# Mutations in a minibinder for a bacterial response regulator

A tryptophan, the only one in the target sequence, lay next to the C-terminal residue and marked one edge of the binding site. The target was a receiver-domain sequence from a bacterial response regulator with CheY-like receiver, AAA-type ATPase and DNA-binding domains, and the binder was an 84-residue helical miniprotein. All structures were modelled, and every effect on binding came from a computed interface score rather than an experiment.

Target sequence: MAKRILIIDDDASARRAFQTALRSQGYEILEADNGATGSQMAIEKDVDLVYLDLRMPSIDGVETLRRIRAVKDDLVVYIVTVFQREFFDELVTARGEGLSFELLRKPLASDQLIAITADILSVDNTGDTRWC

Starting binder: MPDFFYETAEEFKDEFESEAEFELFFQMFKNNFRKIYLKYNKGEMKEKIKEFFKKEFKKALEKLKKGEEFDENFEELFEREYLQ

Co-folded model of the target and the binder:
């Protein structure tokens, strides 16, 4: 079965960048352009990895994550955001609330995204837990 | 395996406002460093990776303190500095 990756980002150009990088790698790519649809897809579908943008209108990335975590505490979620103090402080607060997630800084070159994604999804039962 | 990364980062732990801040920053930095580790962590390059990690971690921490962005491509920087 192909691994399924959900991209949650309101910016079509950002979603296209993920698709362009990852399509040729044999993954099934699912997309949502908002947090409400994205969280619902993450909960209802059998998804192996979520890439989640922090800044989205209405329901932002933290609220999207909160909705996902209300149902799924073991789904792998990577928040992907620019490095700015205010965004980082918001994520520290979210971690303090008990929300689990991984964090990646933008920008990501295609080859970096490919390598990171392959490592995340190819690792099932490894001693290298600090990378997942 | 990557315990030297955490041990190195811990040298700077007191420069963070909280343990939660440190842990999240370390996680972010490590995740973006992942490709260098996977590609080059072998032989004599292991020590160069440690040196590069410490230098770049400190630089990124200084930017965090100043509220500045950092957008460096770590693989390109590593290759330019250590493979030239």
């Amino acid at each position: 079965m192909a691994k399924r990756i959900l991209i949650i980002d309101d910016d079509a150009s950002a979603r296209r960048a993920f698709q362009t990088a990852l399509r040729s790698q044999g993954y099934e790519i699912l997309e949502a352009d908002n947090g409400a649809t994205g969280s619902q897809m993450a909960i209802e579908k059998d998804v192996d990895l979520v890439y989640l943008d922090l800044r989205m209108p209405s329901i932002d990335g933290v609220e999207t994550l909160r909705r996902i975590r209300a149902v799924k505490d073991d789904l792998v979620v990577y928040i992907v955001t620019v490095f700015q103090r205010e965004f980082f402080d918001e994520l520290v607060t979210a971690r303090g609330e008990g929300l689990s997630f991984e964090l990646l800084r933008k920008p990501l070159a295609s080859d970096q995204l490919i390598a990171i994604t392959a490592d995340i999804l190819s690792v099932d039962n490894t001693g290298d837990t600090r990378w997942c | 395996m990557p315990d030297f990364f955490y041990e190195t980062a811990e040298e700077f732990k007191d420069e963070f406002e909280s343990e939660a801040e440190f842990e999240l920053f370390f996680q972010m930095f490590k995740n973006n460093f992942r490709k260098i580790y996977l590609k080059y962590n072998k032989g004599e390059m292991k020590e160069k990776i440690k040196e590069f990690f410490k230098k770049e971690f400190k630089k990124a921490l200084e930017k965090l303190k100043k509220g500045e962005e950092f957008d460096e491509n770590f693989e390109e920087l590593f290759e330019r500095e250590y493979l030239q």

The binder's second helix ran across the site, from a hydrophobic patch around target Phe88, over the strand bearing Glu102 to Arg105, to Asp119 and Trp131. Each mutant was compared with the baseline, the best design up to that point. All mutations were in the binder.

## Alanine in place of Glu21, lysine in place of Asn31

This helix 2 mutant scored level with the baseline and was not kept. Ala21 still touched target Phe88 and Val92, giving up a salt bridge to Arg85 but removing a like charge near Asp89. Lys31 traded hydrogen bonds to target Glu102 and the Leu103 backbone for a Glu102 salt bridge and contacts with Tyr78 and Cys132. Binder Gln27 lost its hydrogen bonds. Gains and losses may have cancelled.

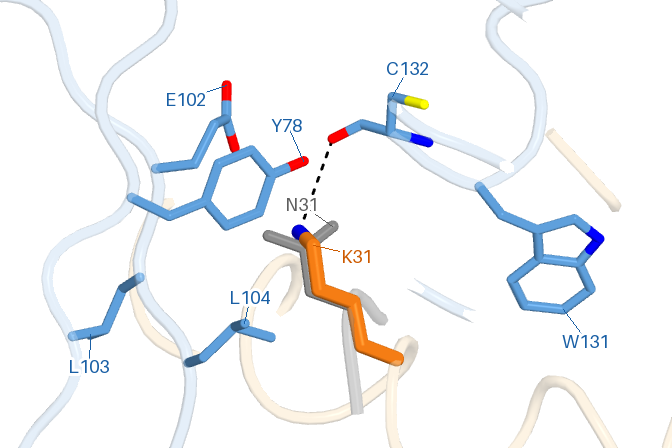
Lysine in place of Asn31 near target Tyr78, Glu102 and Leu103, with the old side chain gray, the new one orange and target residues blue. The close-ups each come from a single predicted structure, whose polar contacts are dashed; some don't hold up in repeat predictions, and the text doesn't count them.

## Glutamate in place of Pro2

The mutation was predicted to strengthen binding and gave the new baseline. Pro2, in the N-terminal loop, had rested on target Trp131, whereas Glu2 found no lasting partner. The contacts did not explain the gain.

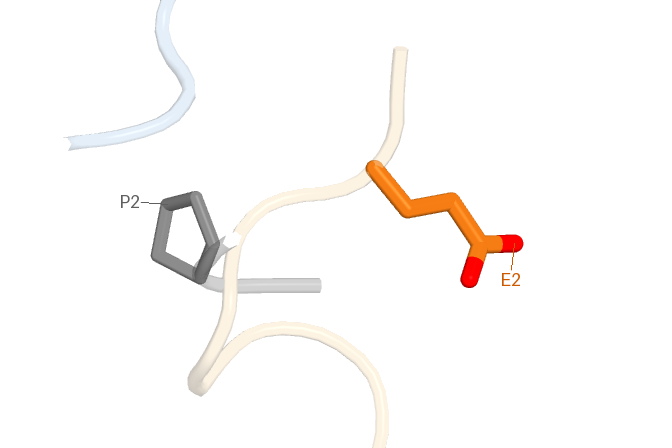
Glutamate in place of Pro2, with the old binder overlaid on the new pose and no target residue near enough to draw.

## Phenylalanine in place of Lys30, histidine in place of Arg34

The mutant scored below the baseline and was dropped. Both original helix 2 residues had lain against target Trp131; neither replacement did, and binder Tyr37 lost that contact too. His34 still touched target Ile116 and Asp119 but lacked arginine's salt bridge to Asp119 and hydrogen bond to Tyr78. Long, cationic side chains probably suited this acidic and aromatic surface better.

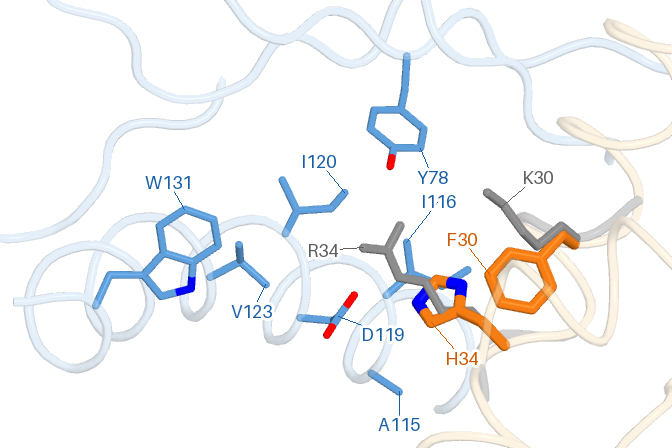
Histidine in place of Arg34 and phenylalanine in place of Lys30, with target Tyr78, Ile116, Asp119 and Trp131.

## Valine in place of Leu38, lysine in place of Glu72

Predicted binding weakened sharply, and the pair was discarded. The shorter Val38, in helix 2, no longer reached target Asp119. Loop residue Lys72 lost the backbone hydrogen bond to target Arg105 and brought a positive charge near it. Either could have been responsible, and binder Glu17 also lost its salt bridge to target Arg85.

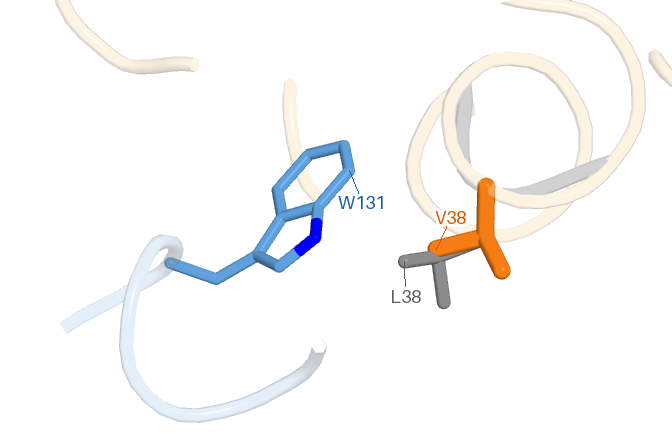
Valine in place of Leu38, with the old binder overlaid on the new pose and target Trp131 drawn.

## Glutamine in place of Ala60

This helix 3 mutant was inferior by the score and was set aside. Ala60 had made no regular target contact, and Gln60 only grazed Phe83 and Arg105. Binder Asn73 gained a hydrogen bond to target Gln112, while binder Tyr37 left Trp131. The larger side chain may have disturbed the fit, although the contacts gave no clear cause.

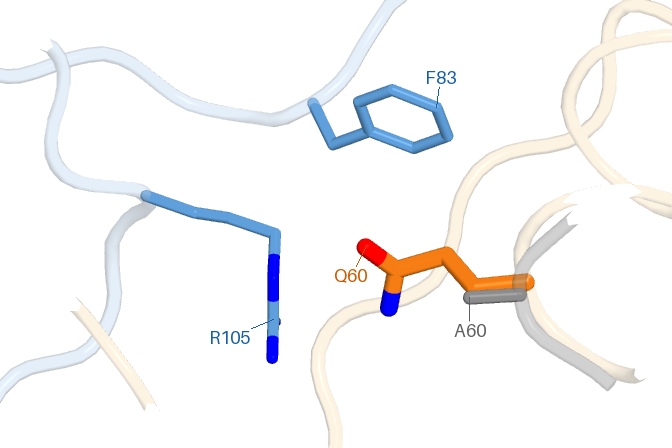
Glutamine in place of Ala60, with target Phe83 and Arg105.

## Alanine in place of Gln27, isoleucine in place of Leu38

The mutant scored far below the baseline and was not retained. In helix 2, Gln27 had lain against target Glu102 and hydrogen-bonded to it, Arg95 and the Leu103 backbone; alanine hardly reached this surface. Ile38 kept the contact with target Asp119. Shortening residue 27 was the likelier cause, though a β-branched residue at 38 could also have strained the helix.

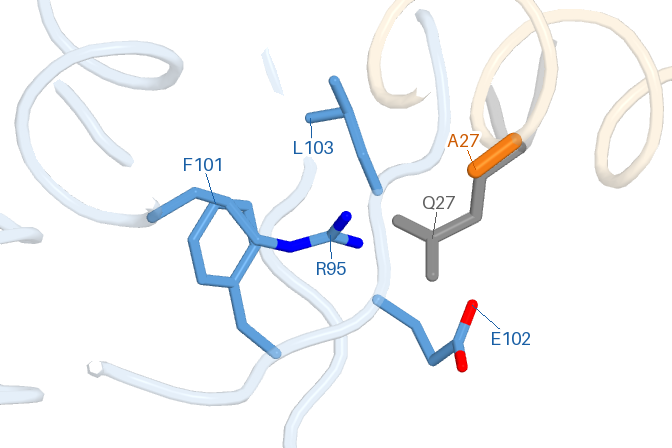
Alanine in place of Gln27, with target Arg95, Phe101, Glu102 and Leu103.

## Tyrosine in place of Glu2, phenylalanine in place of Leu64 and Asp71

Together these mutations were predicted to weaken binding, so the baseline stood. In the loops, Tyr2 reached target Arg130 and Phe71 settled against Arg105 and Pro107. Phe64, in helix 3, kept leucine's contacts with target Phe83, Arg85 and Phe88. However, binder Glu21 came off target Phe88, Asn32 lost packing against Arg105, and Glu69 lost its hydrogen bond to Gln84. The added bulk may have displaced these neighbors.

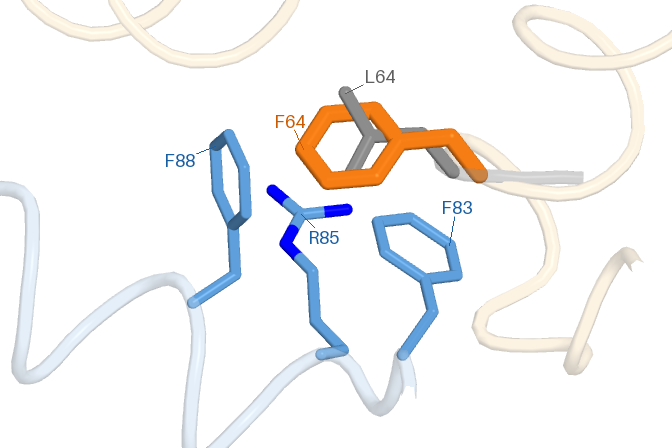
Phenylalanine in place of Leu64, with target Phe83, Arg85 and Phe88.

## Tyrosine in place of Phe22, asparagine in place of Lys35

This helix 2 mutant scored above the baseline and replaced it. Residue 22 stayed clear of the target. Asn35 exchanged lysine's packing and salt bridge to target Asp111 for a hydrogen bond to the Gln112 backbone, and binder Asn73 and Glu75 also engaged Gln112. A smaller residue at 35 may have let that target helix approach more closely.

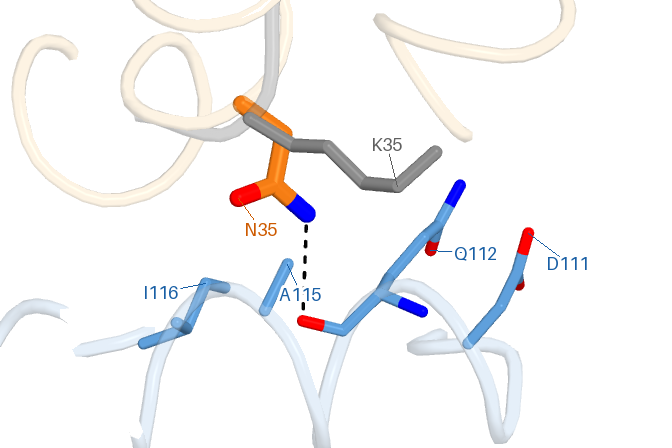
Asparagine in place of Lys35, with target Asp111, Gln112, Ala115 and Ile116.

## Lysine in place of Glu69, isoleucine in place of Glu75, tyrosine in place of Glu76

The score was essentially unchanged, and the mutations were not adopted. Loop residue Lys69 still touched target Gln84 without glutamate's hydrogen bond. In helix 4, Ile75 left target Gln112 and Tyr76 merely brushed Ala109. None of these glutamates appeared essential.

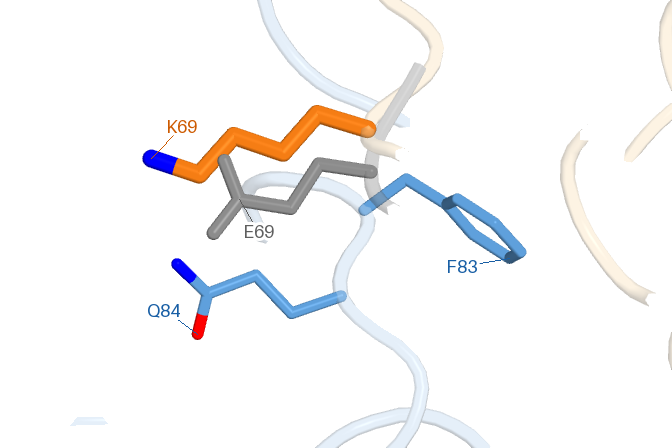
Lysine in place of Glu69, with target Phe83 and Gln84.

## Glutamine in place of Glu75

This helix 4 mutant tied with the baseline, which was retained. Gln75 hydrogen-bonded to target Asp111 instead of resting on Gln112. An amide suits an acidic neighbor, but any benefit may have been offset as binder Phe25 left target Phe83 and Asn35 lost its hydrogen bond.

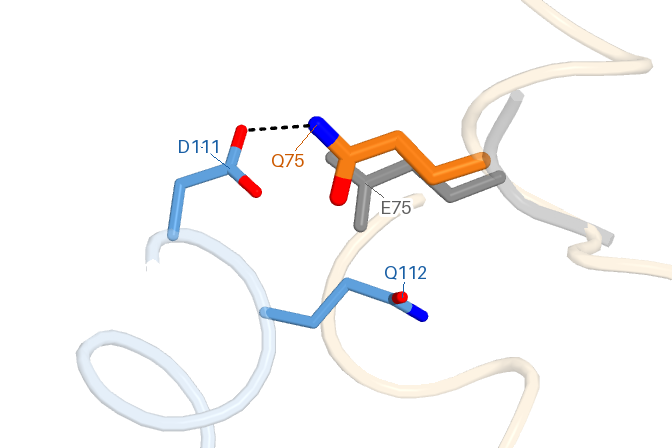
Glutamine in place of Glu75, with target Asp111 and Gln112.

## Glutamate in place of Lys65, valine in place of Glu69

The pair proved inferior by the score and was dropped. Residue 65, in helix 3, only skimmed target Arg85 with either charge. Val69 exchanged the hydrogen bond to target Gln84 for hydrophobic contact with Val82, and binder Phe70 gained a backbone hydrogen bond to Phe83. Target Arg85 lost its bonds to binder Glu17 and Leu64, possibly because the charge reversal disturbed its surroundings.

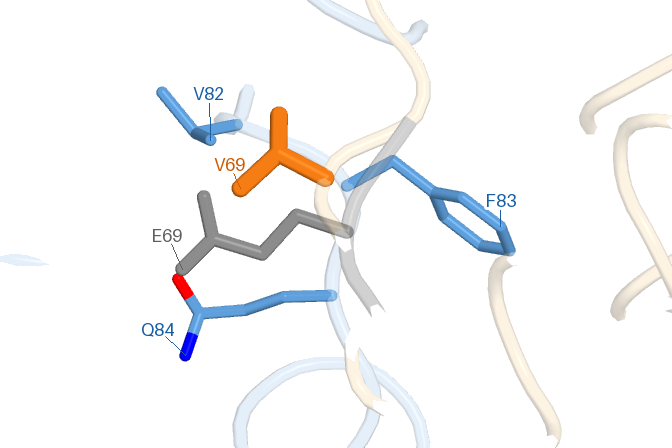
Valine in place of Glu69, with target Val82, Phe83 and Gln84.

## Tyrosine in place of Leu24, lysine in place of Asn31, methionine in place of Glu68

The mutant fell far below the baseline by the score and was discarded. Its placement on the target was too uncertain for new contacts to be assigned. Leu24, in helix 2, had filled the pocket formed by target Phe88, Leu91, Val92, Phe101 and Leu103, where a larger, hydroxyl-bearing ring would plausibly fit poorly. Lys31 had been tolerated earlier and loop residue Glu68 was peripheral, making Tyr24 the main suspect.

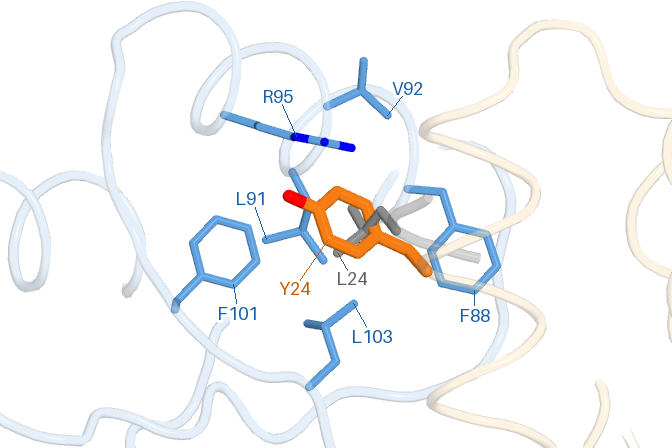
Tyrosine in place of Leu24, with target Phe88, Leu91, Val92, Phe101 and Leu103.

## Tyrosine in place of Met1, aspartate in place of Gln27

These mutations were predicted to weaken binding greatly and were not kept. At the N terminus, Tyr1 lost methionine's contacts with target Trp131 and Cys132. Asp27 formed a salt bridge to target Arg95, but lost glutamine's packing and hydrogen bonds along the strand and put a negative charge beside Glu102. As with alanine, a short side chain seemed a poor match here.

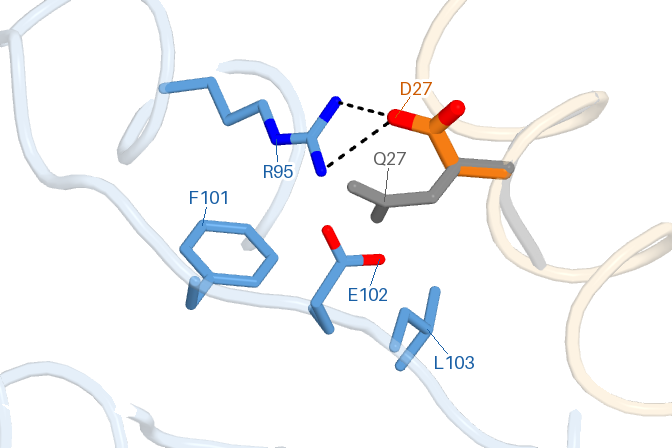
Aspartate in place of Gln27, with target Arg95, Phe101, Glu102 and Leu103.

## Tryptophan in place of Glu21, aspartate in place of Asn32

This helix 2 mutant scored below the baseline, which stayed. Trp21 spread over target Arg85, Phe88, Asp89 and Val92 but lost the Arg85 salt bridge. Asp32 gained a salt bridge to target Arg105 at the expense of a hydrogen bond to its backbone. Binder Leu24 and Gln27 also shifted against target Leu103, suggesting a poorer fit along the strand.

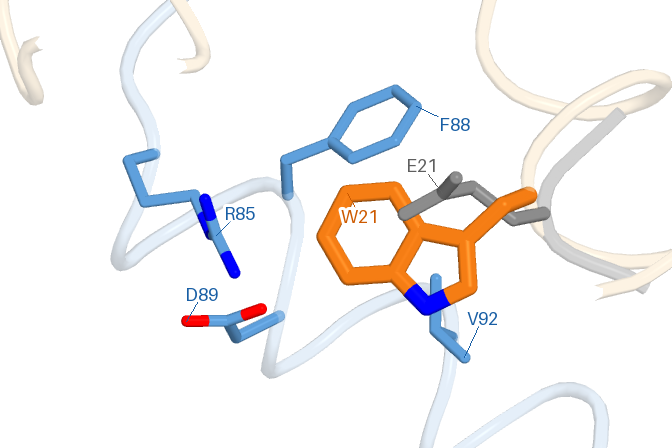
Tryptophan in place of Glu21, with target Arg85, Phe88, Asp89 and Val92.

## Tryptophan in place of Arg34, leucine in place of Phe70, threonine in place of Asn73

By the score the mutant was markedly inferior, and it was abandoned. Trp34 kept none of arginine's contacts with target Tyr78, Ile116, Asp119 or Trp131. In the loop, Leu70 preserved packing on target Phe83 and Arg105, while Thr73 swapped a Gln112 hydrogen bond for contact with Pro107. Losing Arg34 probably mattered most, consistent with the histidine mutant.

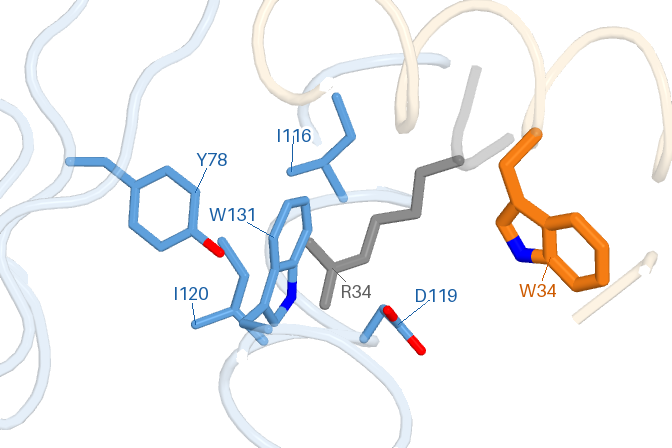
Tryptophan in place of Arg34, with target Tyr78, Ile116, Asp119 and Trp131.

## Glycine in place of Met1, methionine in place of Phe25, alanine in place of Asn35

Predicted binding strengthened, and this mutant became the baseline. Gly1 left target Trp131 and Cys132, though binder Asp3 now touched Cys132. In helix 2, Met25 kept the contacts with target Phe83 and Phe88, and Ala35 sat against Gln112 without the hydrogen bond. Binder Asn31 reached target Tyr78 and Arg34 reached Ile120. Small, helix-favoring alanine and flexible methionine may have seated the helix better, but neither was tested alone.

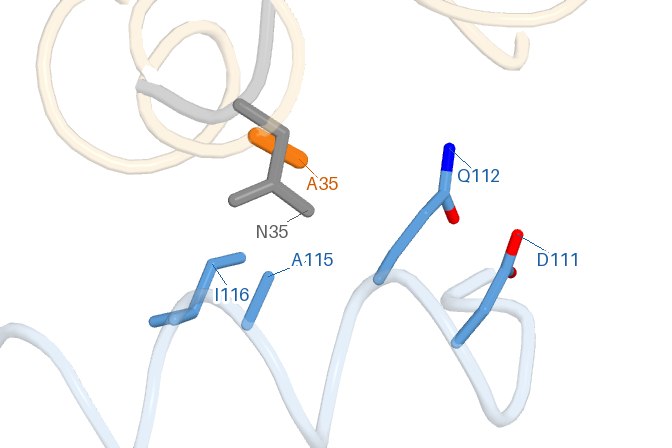
Alanine in place of Asn35, with target Asp111, Gln112, Ala115 and Ile116.

## Arginine in place of Lys13, methionine in place of Gln27

The mutant scored on a par with the baseline and was not carried forward. Residue 13, in helix 1, remained away from the target. Met27 lost all of glutamine's hydrogen bonds but lay against target Glu102 and Leu103. Alongside the alanine and aspartate mutants, this suggested that length and packing mattered more here than hydrogen bonding.

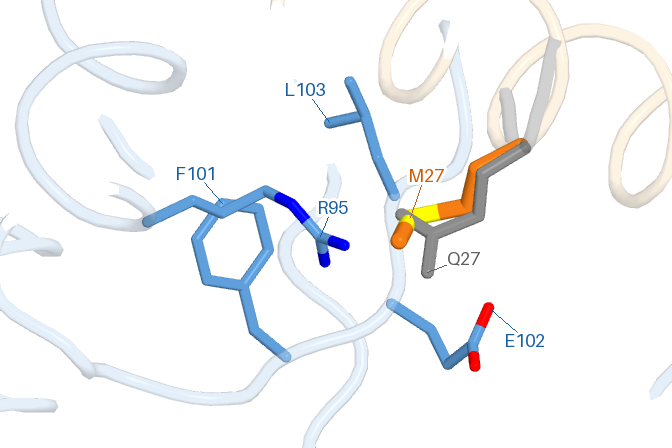
Methionine in place of Gln27, with target Arg95, Phe101, Glu102 and Leu103.

## Asparagine in place of Phe4, tryptophan in place of Asn31, threonine in place of Glu75

The combination was predicted to weaken binding and was dropped. Residue 4 stayed off the target, and Thr75 kept the Gln112 contacts while removing a like charge near Asp111. Trp31 hydrogen-bonded to target Tyr78 and extended to Ile116, Asp119 and Ile120, but lost the bonds to Glu102 and Leu103. Binder Gln27 also left Glu102, so the indole may have pried helix 2 from the strand.

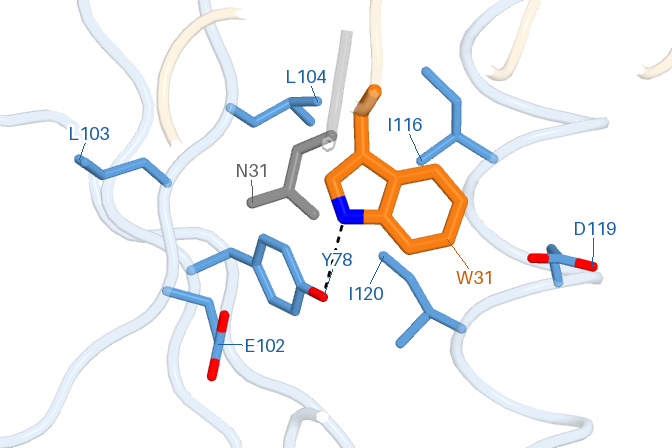
Tryptophan in place of Asn31, with target Tyr78, Glu102, Leu103, Ile116 and Asp119.

## Valine in place of Glu69, threonine in place of Phe74

The mutant was superior by the score and was kept. Val69 again made contact with target Val82 instead of Gln84. In helix 4, Thr74 hydrogen-bonded to target Arg105, which phenylalanine had only brushed. Binder Lys39 gained a salt bridge to target Asp111, while Asn73 and Glu75 lost hydrogen bonds to Gln112. Since Val69 had also appeared in a lower-scoring mutant, Thr74 was a plausible source of the gain, though it was not isolated.

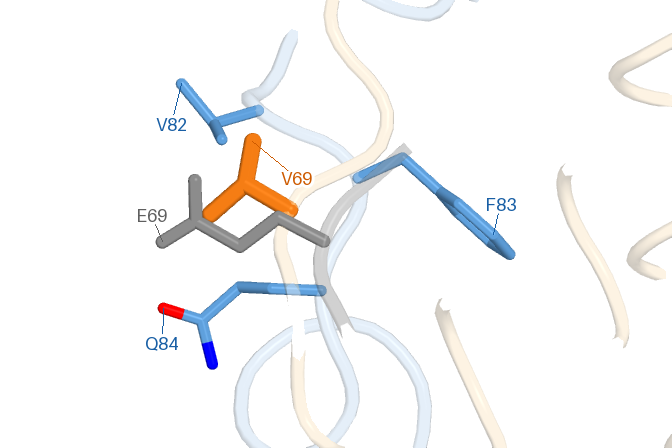
Valine in place of Glu69, with target Val82, Phe83 and Gln84.

## The best design and the target's preferences

This last mutant was the best overall and scored far above the start, with a confidently modelled interface. It carried Gly1, Glu2, Tyr22, Met25, Ala35, Val69 and Thr74.

Final binder: GEDFFYETAEEFKDEFESEAEYELMFQMFKNNFRAIYLKYNKGEMKEKIKEFFKKEFKKALEKLKKGEVFDENTEELFEREYLQ

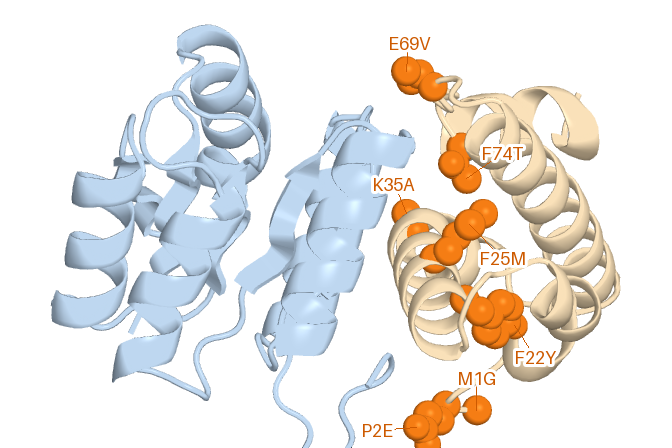
The final complex, with the target pale blue, the binder pale orange and side chains that differ from the start as orange spheres.

Binder helix 2 carried most of the interface, and its requirements were inferred largely from combined mutations. The predictions favored leucine at 24 in the target's Phe88 pocket, flanked by hydrophobic residues at 25, 28 and 64 against Phe83 and Phe88. Along the target strand, they favored a long, uncharged residue at 27 and asparagines at 31 and 32 bonding to the backbone. At the other end, they favored arginine at 34 between target Tyr78, Asp119 and Trp131, a small residue at 35 against Gln112, and leucine at 38. The best design also met target Arg105 with threonine at 74.

The predictions disfavored mutants with short or acidic residues at 27, replacements of Arg34, β-branched residues at 38, glutamine at 60, or large aromatics at 21, 24, 31 and 64. Extra contacts or a new salt bridge did not ensure a higher score, and were best avoided where they came at the expense of the fit along the target strand.